# Fifteen residue swaps on a nanobody against a RidA family protein

The target is a RidA family protein from Cytophagales; the sequence shown may be one domain of it.

Target sequence: MKPITLIIFLACLYGSAEAQIKKEYVNPGPGYTHAVVVTSGKTKTIYISGQVGEGEDLETQIRSSFMNLKKQLSDAGAQFSDVVKMNTYIVRYKESDLDIFRSVRKEILGEKDMPANTLVGVYSLYKDEYLVEMEAVAVINTK

Starting nanobody: EVQLVESGGGLVQAGGSLRLSCVASGIILSGRMMAWYRQPPGNERDWVATILDDVGAYADSVKGRFTVSRDNAKNTLYLQMNSLEPEDTATYYCWDIKDNIWGQGTLVTVSS

Both the structures and the verdicts on binding below come from computer models judging predicted interfaces, and nothing here was measured in a lab. Residues are numbered sequentially along each chain as shown.

## Asn100Thr

Can Asn100Thr be regarded as beneficial for engagement of the target?

Result: No, Asn100Thr is detrimental, with predicted binding falling a long way. The starting design remains the current lead.

Asn100 sits in CDR3 of the binder, where it hydrogen-bonds to the target's Glu56. With threonine there, the model finds no placement it trusts, so there are no new contacts to read. Threonine is polar too, but it is shorter and lacks the amide group, which may be why it cannot stand in for asparagine opposite this acid.

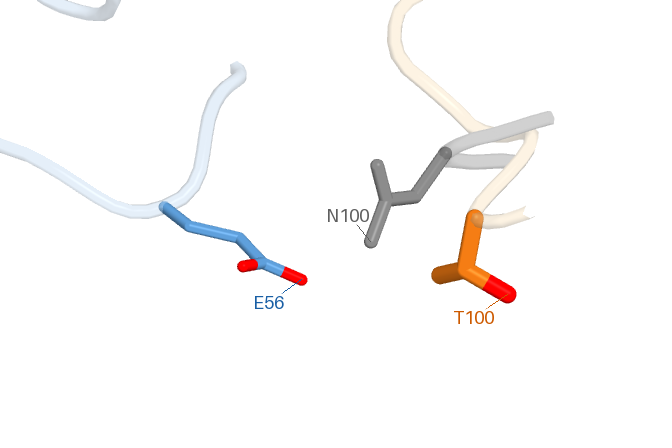
Close-up of Asn100Thr near target Glu56, with the old side chain in gray, the new one in orange and the target in blue; the variant is laid onto the earlier design's pose. The close-ups each come from a single predicted structure, whose polar contacts are dashed; the text goes by what most predictions agree on, which may be fewer bonds.

## Lys98Asn

Would you keep the Lys98Asn variant or drop it?

Result: Drop it; with Lys98Asn, predicted binding suffers plainly. The current lead is unchanged.

Lys98, also in CDR3, lies against Glu54 of the target. Asn98 leaves that residue and instead contacts Gln79, with a hydrogen bond as well as packing, and the whole binder is modelled in a different pose. The mutation removes a positive charge that sat beside an acidic residue, a likely part of the loss. The new hydrogen bond evidently doesn't make up for it.

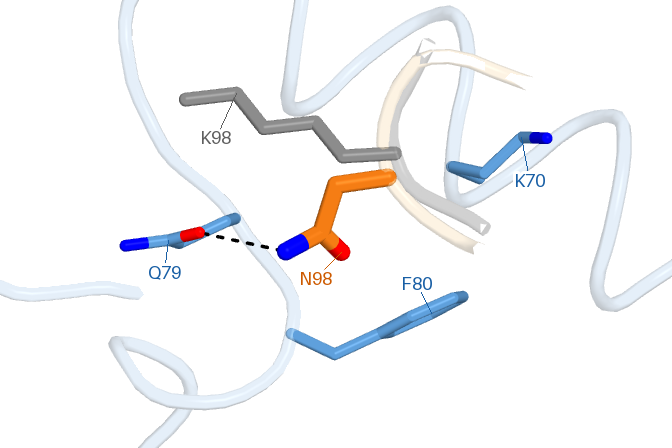
Close-up of Lys98Asn with target residues Lys70, Gln79 and Phe80; the old binder is laid onto the new pose.

## Ile97Leu

I'm curious, and would appreciate your insight, about whether Ile97Leu leaves the target bound more firmly than the current lead does.

Result: No, much less firmly: Ile97Leu is predicted to cost a great deal of binding. The lead stays as it was.

Ile97 is the CDR3 neighbor of Lys98 and rests on the same target residue, Glu54. Leucine is just as greasy and about the same size, yet the model can't place the variant with any confidence. Size and polarity therefore don't account for the drop, and the contacts offer no further explanation. What can be said is that this position looks sensitive even to a very mild change.

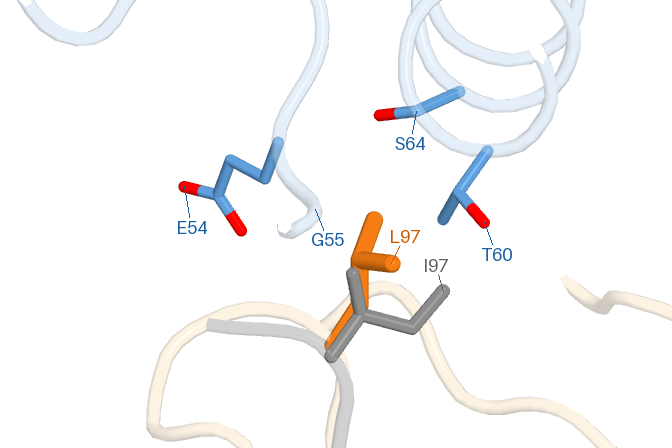
Close-up of Ile97Leu with target residues Glu54, Gly55, Thr60 and Ser64; the variant is laid onto the earlier design's pose.

## Met33Ser

Tell me if Met33Ser compromises binding.

Result: Yes, binding is badly compromised by Met33Ser, according to the prediction. The lead carries on without it.

Met33 is in CDR1, and its long, greasy side chain lies against Ser64 and Met67 on a helical part of the target. Serine is small and polar, and the model no longer arrives at a dependable pose. The likely reason is the loss of hydrophobic contact with Met67, which a side chain as short as serine's can't replace.

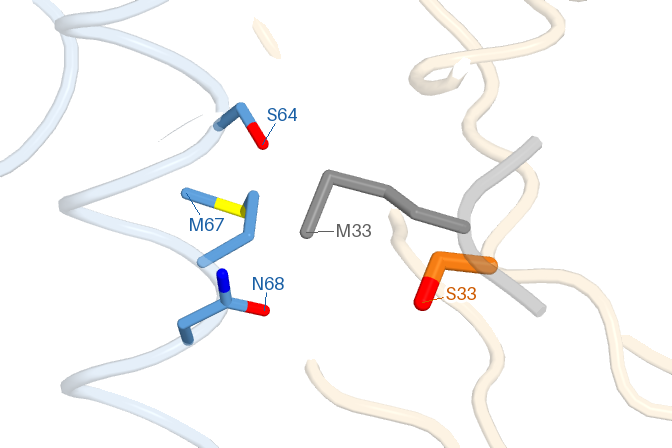
Close-up of Met33Ser with target residues Ser64, Met67 and Asn68.

## Leu52Arg

Can Leu52Arg be regarded as beneficial for engagement of the target?

Result: No, Leu52Arg is detrimental, and the predicted loss is large. The current lead doesn't change.

Leu52 belongs to CDR2 and touches three target residues: Met67, Asn68 and Lys71. Putting arginine here leaves the model without a credible pose. One probable cause is charge, since arginine brings a positive group into the neighborhood of Lys71, which is itself positive, where a neutral, greasy side chain used to sit.

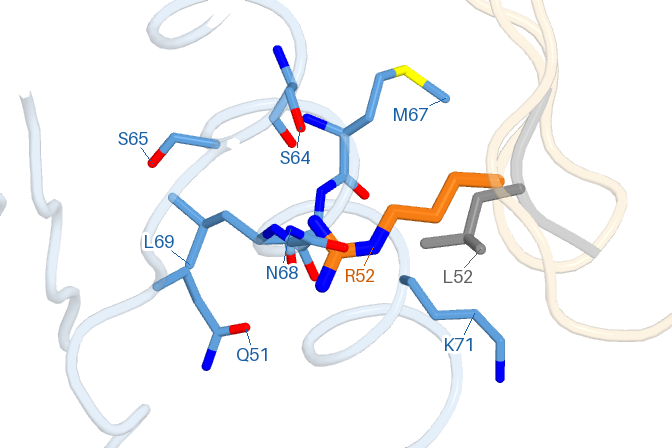
Close-up of Leu52Arg with target residues including Met67, Asn68 and Lys71; the variant is laid onto the earlier design's pose.

## Trp95Leu

Would you keep the Trp95Leu variant or drop it?

Result: Keep it; predicted binding improves with Trp95Leu. The mutation is carried forward, and the new lead has leucine at position 95.

Trp95, at the start of CDR3, lies against the target's Thr60. Leu95 has no lasting contact with the target at all. Elsewhere in the loop, Asn100 now packs on Glu56. The smaller side chain may let CDR3 settle a little differently, but the contacts only hint at this. The safer reading is that the tryptophan's contact with Thr60 wasn't essential.

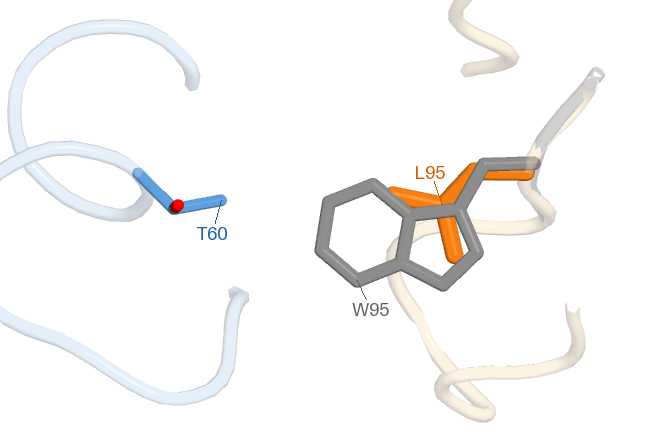
Close-up of Trp95Leu with target residue Thr60.

## Ala57Phe

I'm curious, and would appreciate your insight, about whether Ala57Phe leaves the target bound more firmly than the current lead does.

Result: No, far less firmly, as the model sees it. Ala57Phe is not carried forward.

Ala57 is a CDR2 residue whose small side chain sits on the target's Met67. Phenylalanine is also hydrophobic, so greasiness is not what changes; bulk is. The model gives no trustworthy pose for the variant, which suggests that there isn't room for a large ring at this spot.

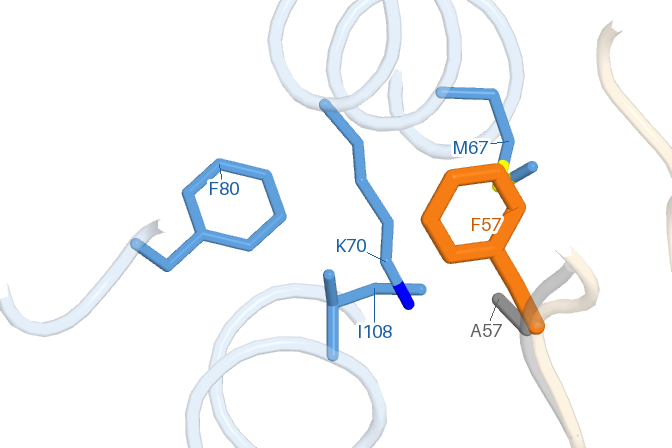
Close-up of Ala57Phe with target residues Met67, Lys70, Phe80 and Ile108; the variant is laid onto the earlier design's pose.

## Asp54Asn

Tell me if Asp54Asn compromises binding.

Result: Yes, Asp54Asn is predicted to compromise binding severely. The lead keeps its aspartate.

Asp54, in CDR2, forms a salt bridge with Lys71 of the target, although it also sits near Asp75, which has the same negative charge. Asparagine is almost the same size but neutral. It would ease the repulsion from Asp75 and give up the attraction to Lys71. As the model then loses its confident pose, the attraction seems to be the more important of the two.

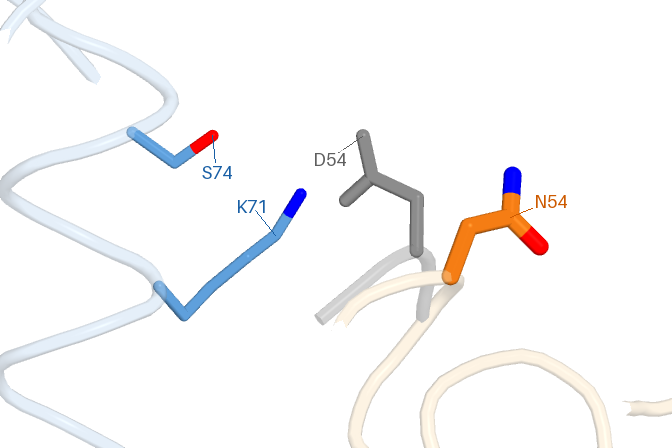
Close-up of Asp54Asn with target residues Lys71 and Ser74; the variant is laid onto the earlier design's pose.

## Asp53Ile

Can Asp53Ile be regarded as beneficial for engagement of the target?

Result: No, Asp53Ile is detrimental, with a steep predicted loss. The current lead stands.

Asp53 is next door in CDR2 and meets the same lysine, both packing on Lys71 and forming a salt bridge with it. Isoleucine is bulky enough to touch a neighbor but carries no charge, and the modelled complex is no longer reliable. The loss of the negative charge facing Lys71 is the simplest explanation.

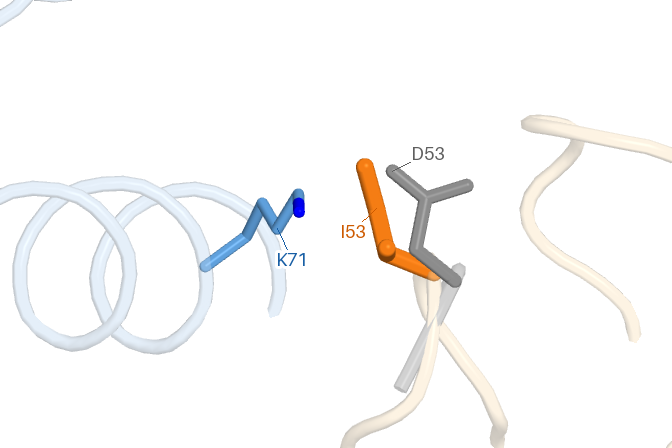
Close-up of Asp53Ile with target residue Lys71; the variant is laid onto the earlier design's pose.

## Ile97Tyr

Would you keep the Ile97Tyr variant or drop it?

Result: Drop it; Ile97Tyr is expected to weaken binding, though less drastically than leucine did at this position. The lead keeps Ile97.

This time the model does show where the new side chain goes. Tyr97 still lies on Glu54 and also reaches Thr60 and Ser64, so it touches more of the target than isoleucine does. The contacts therefore don't explain the decline. They do show that extra contact isn't the same as better predicted binding.

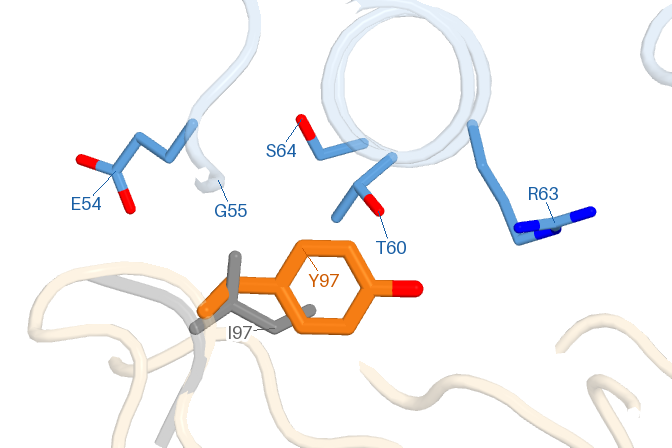
Close-up of Ile97Tyr with target residues Glu54, Gly55, Thr60, Arg63 and Ser64.

## Asp53Gly

I'm curious, and would appreciate your insight, about whether Asp53Gly leaves the target bound more firmly than the current lead does.

Result: No, much less firmly, by the model's estimate. Asp53Gly is left behind.

Glycine strips away the whole side chain, and with it both the packing on Lys71 and the salt bridge. Again no convincing pose emerges. Isoleucine kept the bulk and glycine removes it, but both lack the negative charge, which supports the idea that charge is what this position needs.

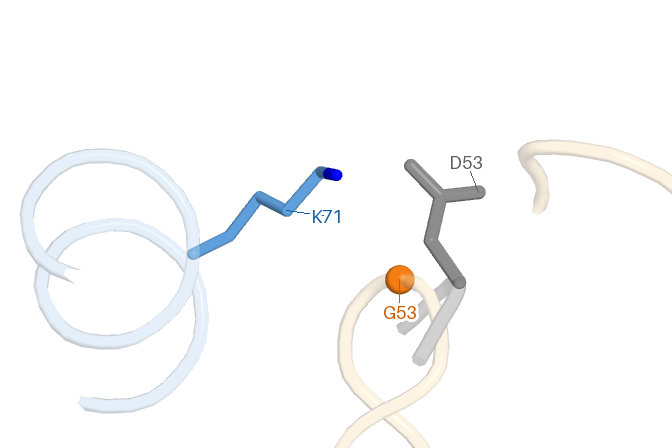
Close-up of Asp53Gly with target residue Lys71; the variant is laid onto the earlier design's pose.

## Ile97Pro

Tell me if Ile97Pro compromises binding.

Result: Yes, binding is heavily compromised in the prediction for Ile97Pro. The lead still has isoleucine here.

Pro97 makes only glancing contact with Glu54, Gly55 and Thr60, where Ile97 packed properly on Glu54. There is a loss in CDR2 as well, as Asp54 gives up its salt bridge with Lys71. Proline is rigid and may hold the loop in a less suitable shape, with effects beyond its own position.

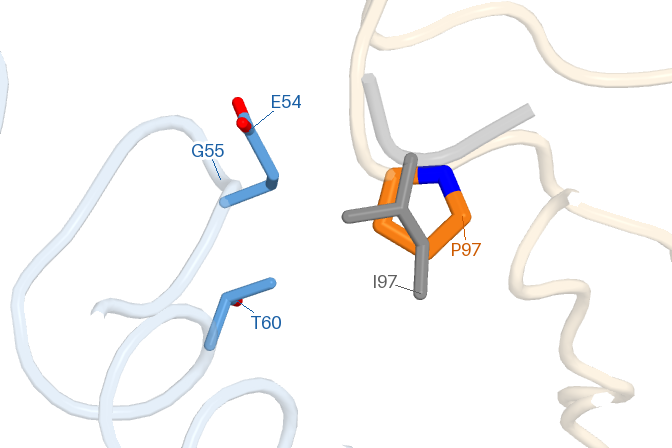
Close-up of Ile97Pro with target residues Glu54, Gly55 and Thr60.

## Ala57Tyr

Can Ala57Tyr be regarded as beneficial for engagement of the target?

Result: No, Ala57Tyr is detrimental, and predicted binding drops sharply. Alanine stays in the lead.

Tyrosine has a ring like phenylalanine's plus a polar hydroxyl group, and it fares no better beside Met67: the model has no firm pose to offer. With both large aromatics failing, bulk remains the likeliest problem at position 57.

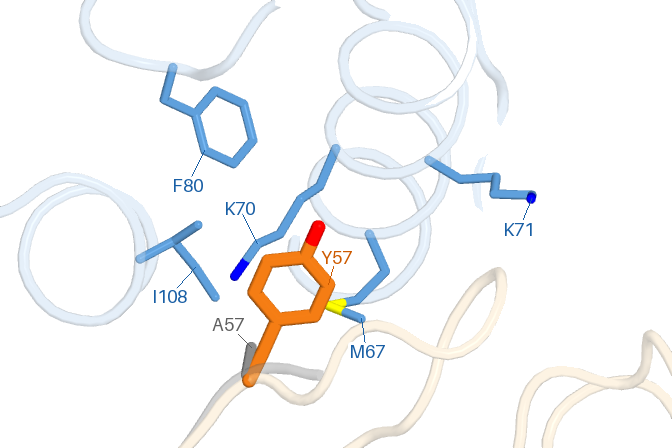
Close-up of Ala57Tyr with target residues Met67, Lys70, Lys71, Phe80 and Ile108; the variant is laid onto the earlier design's pose.

## Tyr58Gly

Would you keep the Tyr58Gly variant or drop it?

Result: Keep it; Tyr58Gly is predicted to improve binding. It joins Trp95Leu in the new lead.

Tyr58, at the end of CDR2, has only a marginal contact with the target's Glu107, and Gly58 has much the same. The one other change looks unhelpful, as the binder's Asp60 now lies near Glu107, and both are negative. The contacts therefore don't explain the gain. They show only that the tyrosine was contributing little direct contact.

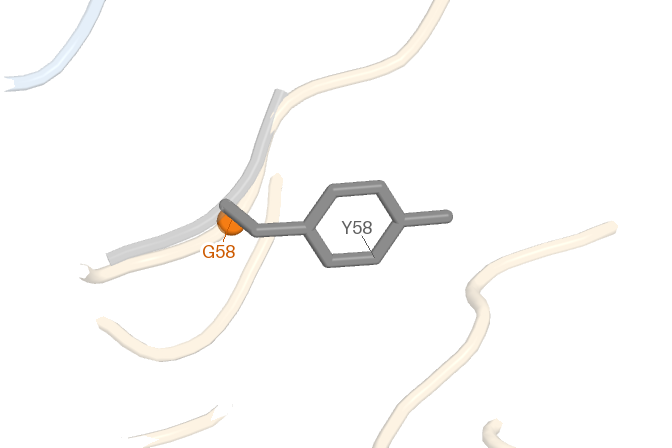
Close-up of Tyr58Gly, where no target residue is close enough to be drawn.

## Gly56Thr

I'm curious, and would appreciate your insight, about whether Gly56Thr leaves the target bound more firmly than the current lead does.

Result: Yes, more firmly, according to the prediction. Gly56Thr is carried forward too.

Residue 56 is in CDR2, and its backbone hydrogen-bonds to Lys70 of the target. That bond is present with glycine and with threonine, as might be expected of one that doesn't rely on the side chain. This explains why the mutation is tolerated, but not why it helps, and no new contact accounts for the improvement.

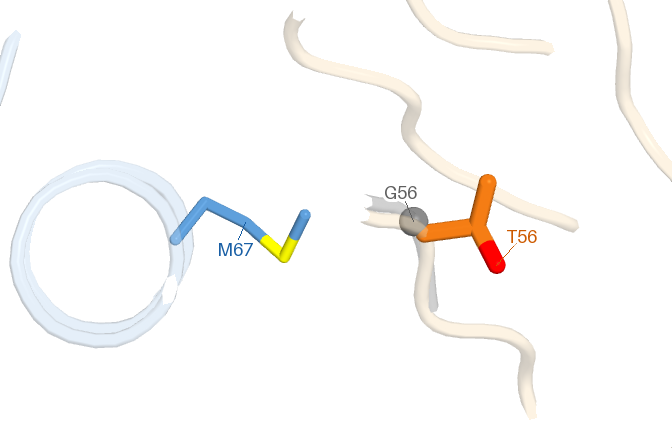
Close-up of Gly56Thr with target residue Met67.

## The final design

The best design overall is the last lead, which combines Trp95Leu/Tyr58Gly/Gly56Thr. It is predicted to bind far better than the starting nanobody, and its modelled interface is a confident one.

Final nanobody: EVQLVESGGGLVQAGGSLRLSCVASGIILSGRMMAWYRQPPGNERDWVATILDDVTAGADSVKGRFTVSRDNAKNTLYLQMNSLEPEDTATYYCLDIKDNIWGQGTLVTVSS

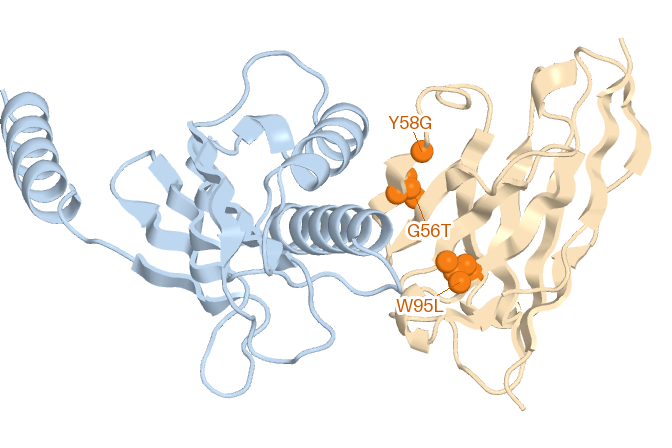
The whole final complex, with the target in pale blue, the binder in pale orange and the side chains that differ from the start as orange spheres.

## What this target wants from a binder

The predictions favor negative charge in CDR2 facing Lys71. Asp53 and Asp54 both form salt bridges with it, and every neutral replacement tried at either position was costly.

Around Met67, they favor hydrophobic side chains of the right size. Met33 and Leu52 suit this area, while a small polar residue at 33 or a positive one at 52 is best avoided. Position 57 should stay small, since both large aromatics failed there. Thr50 also touches Met67, Val55 packs on Lys70 and Lys71, and Trp47 packs on Arg63 and Glu107, but none of these three was varied, so their importance is untested.

In CDR3, the predictions favor Lys98 beside Glu54 and Asn100 beside Glu56, though each was tested with only one replacement. Ile97 is best left alone: leucine, tyrosine and proline all did worse, for reasons the contacts don't fully reveal.

Finally, they favor leucine over tryptophan at 95, glycine over tyrosine at 58 and threonine over glycine at 56. None of these gains comes with a clear new contact from the changed side chain, so they are better treated as results for this design than as general rules. The broader lesson is to protect the charged and hydrophobic contacts that hold the interface, and not to assume that a larger side chain, or more contact, means better binding.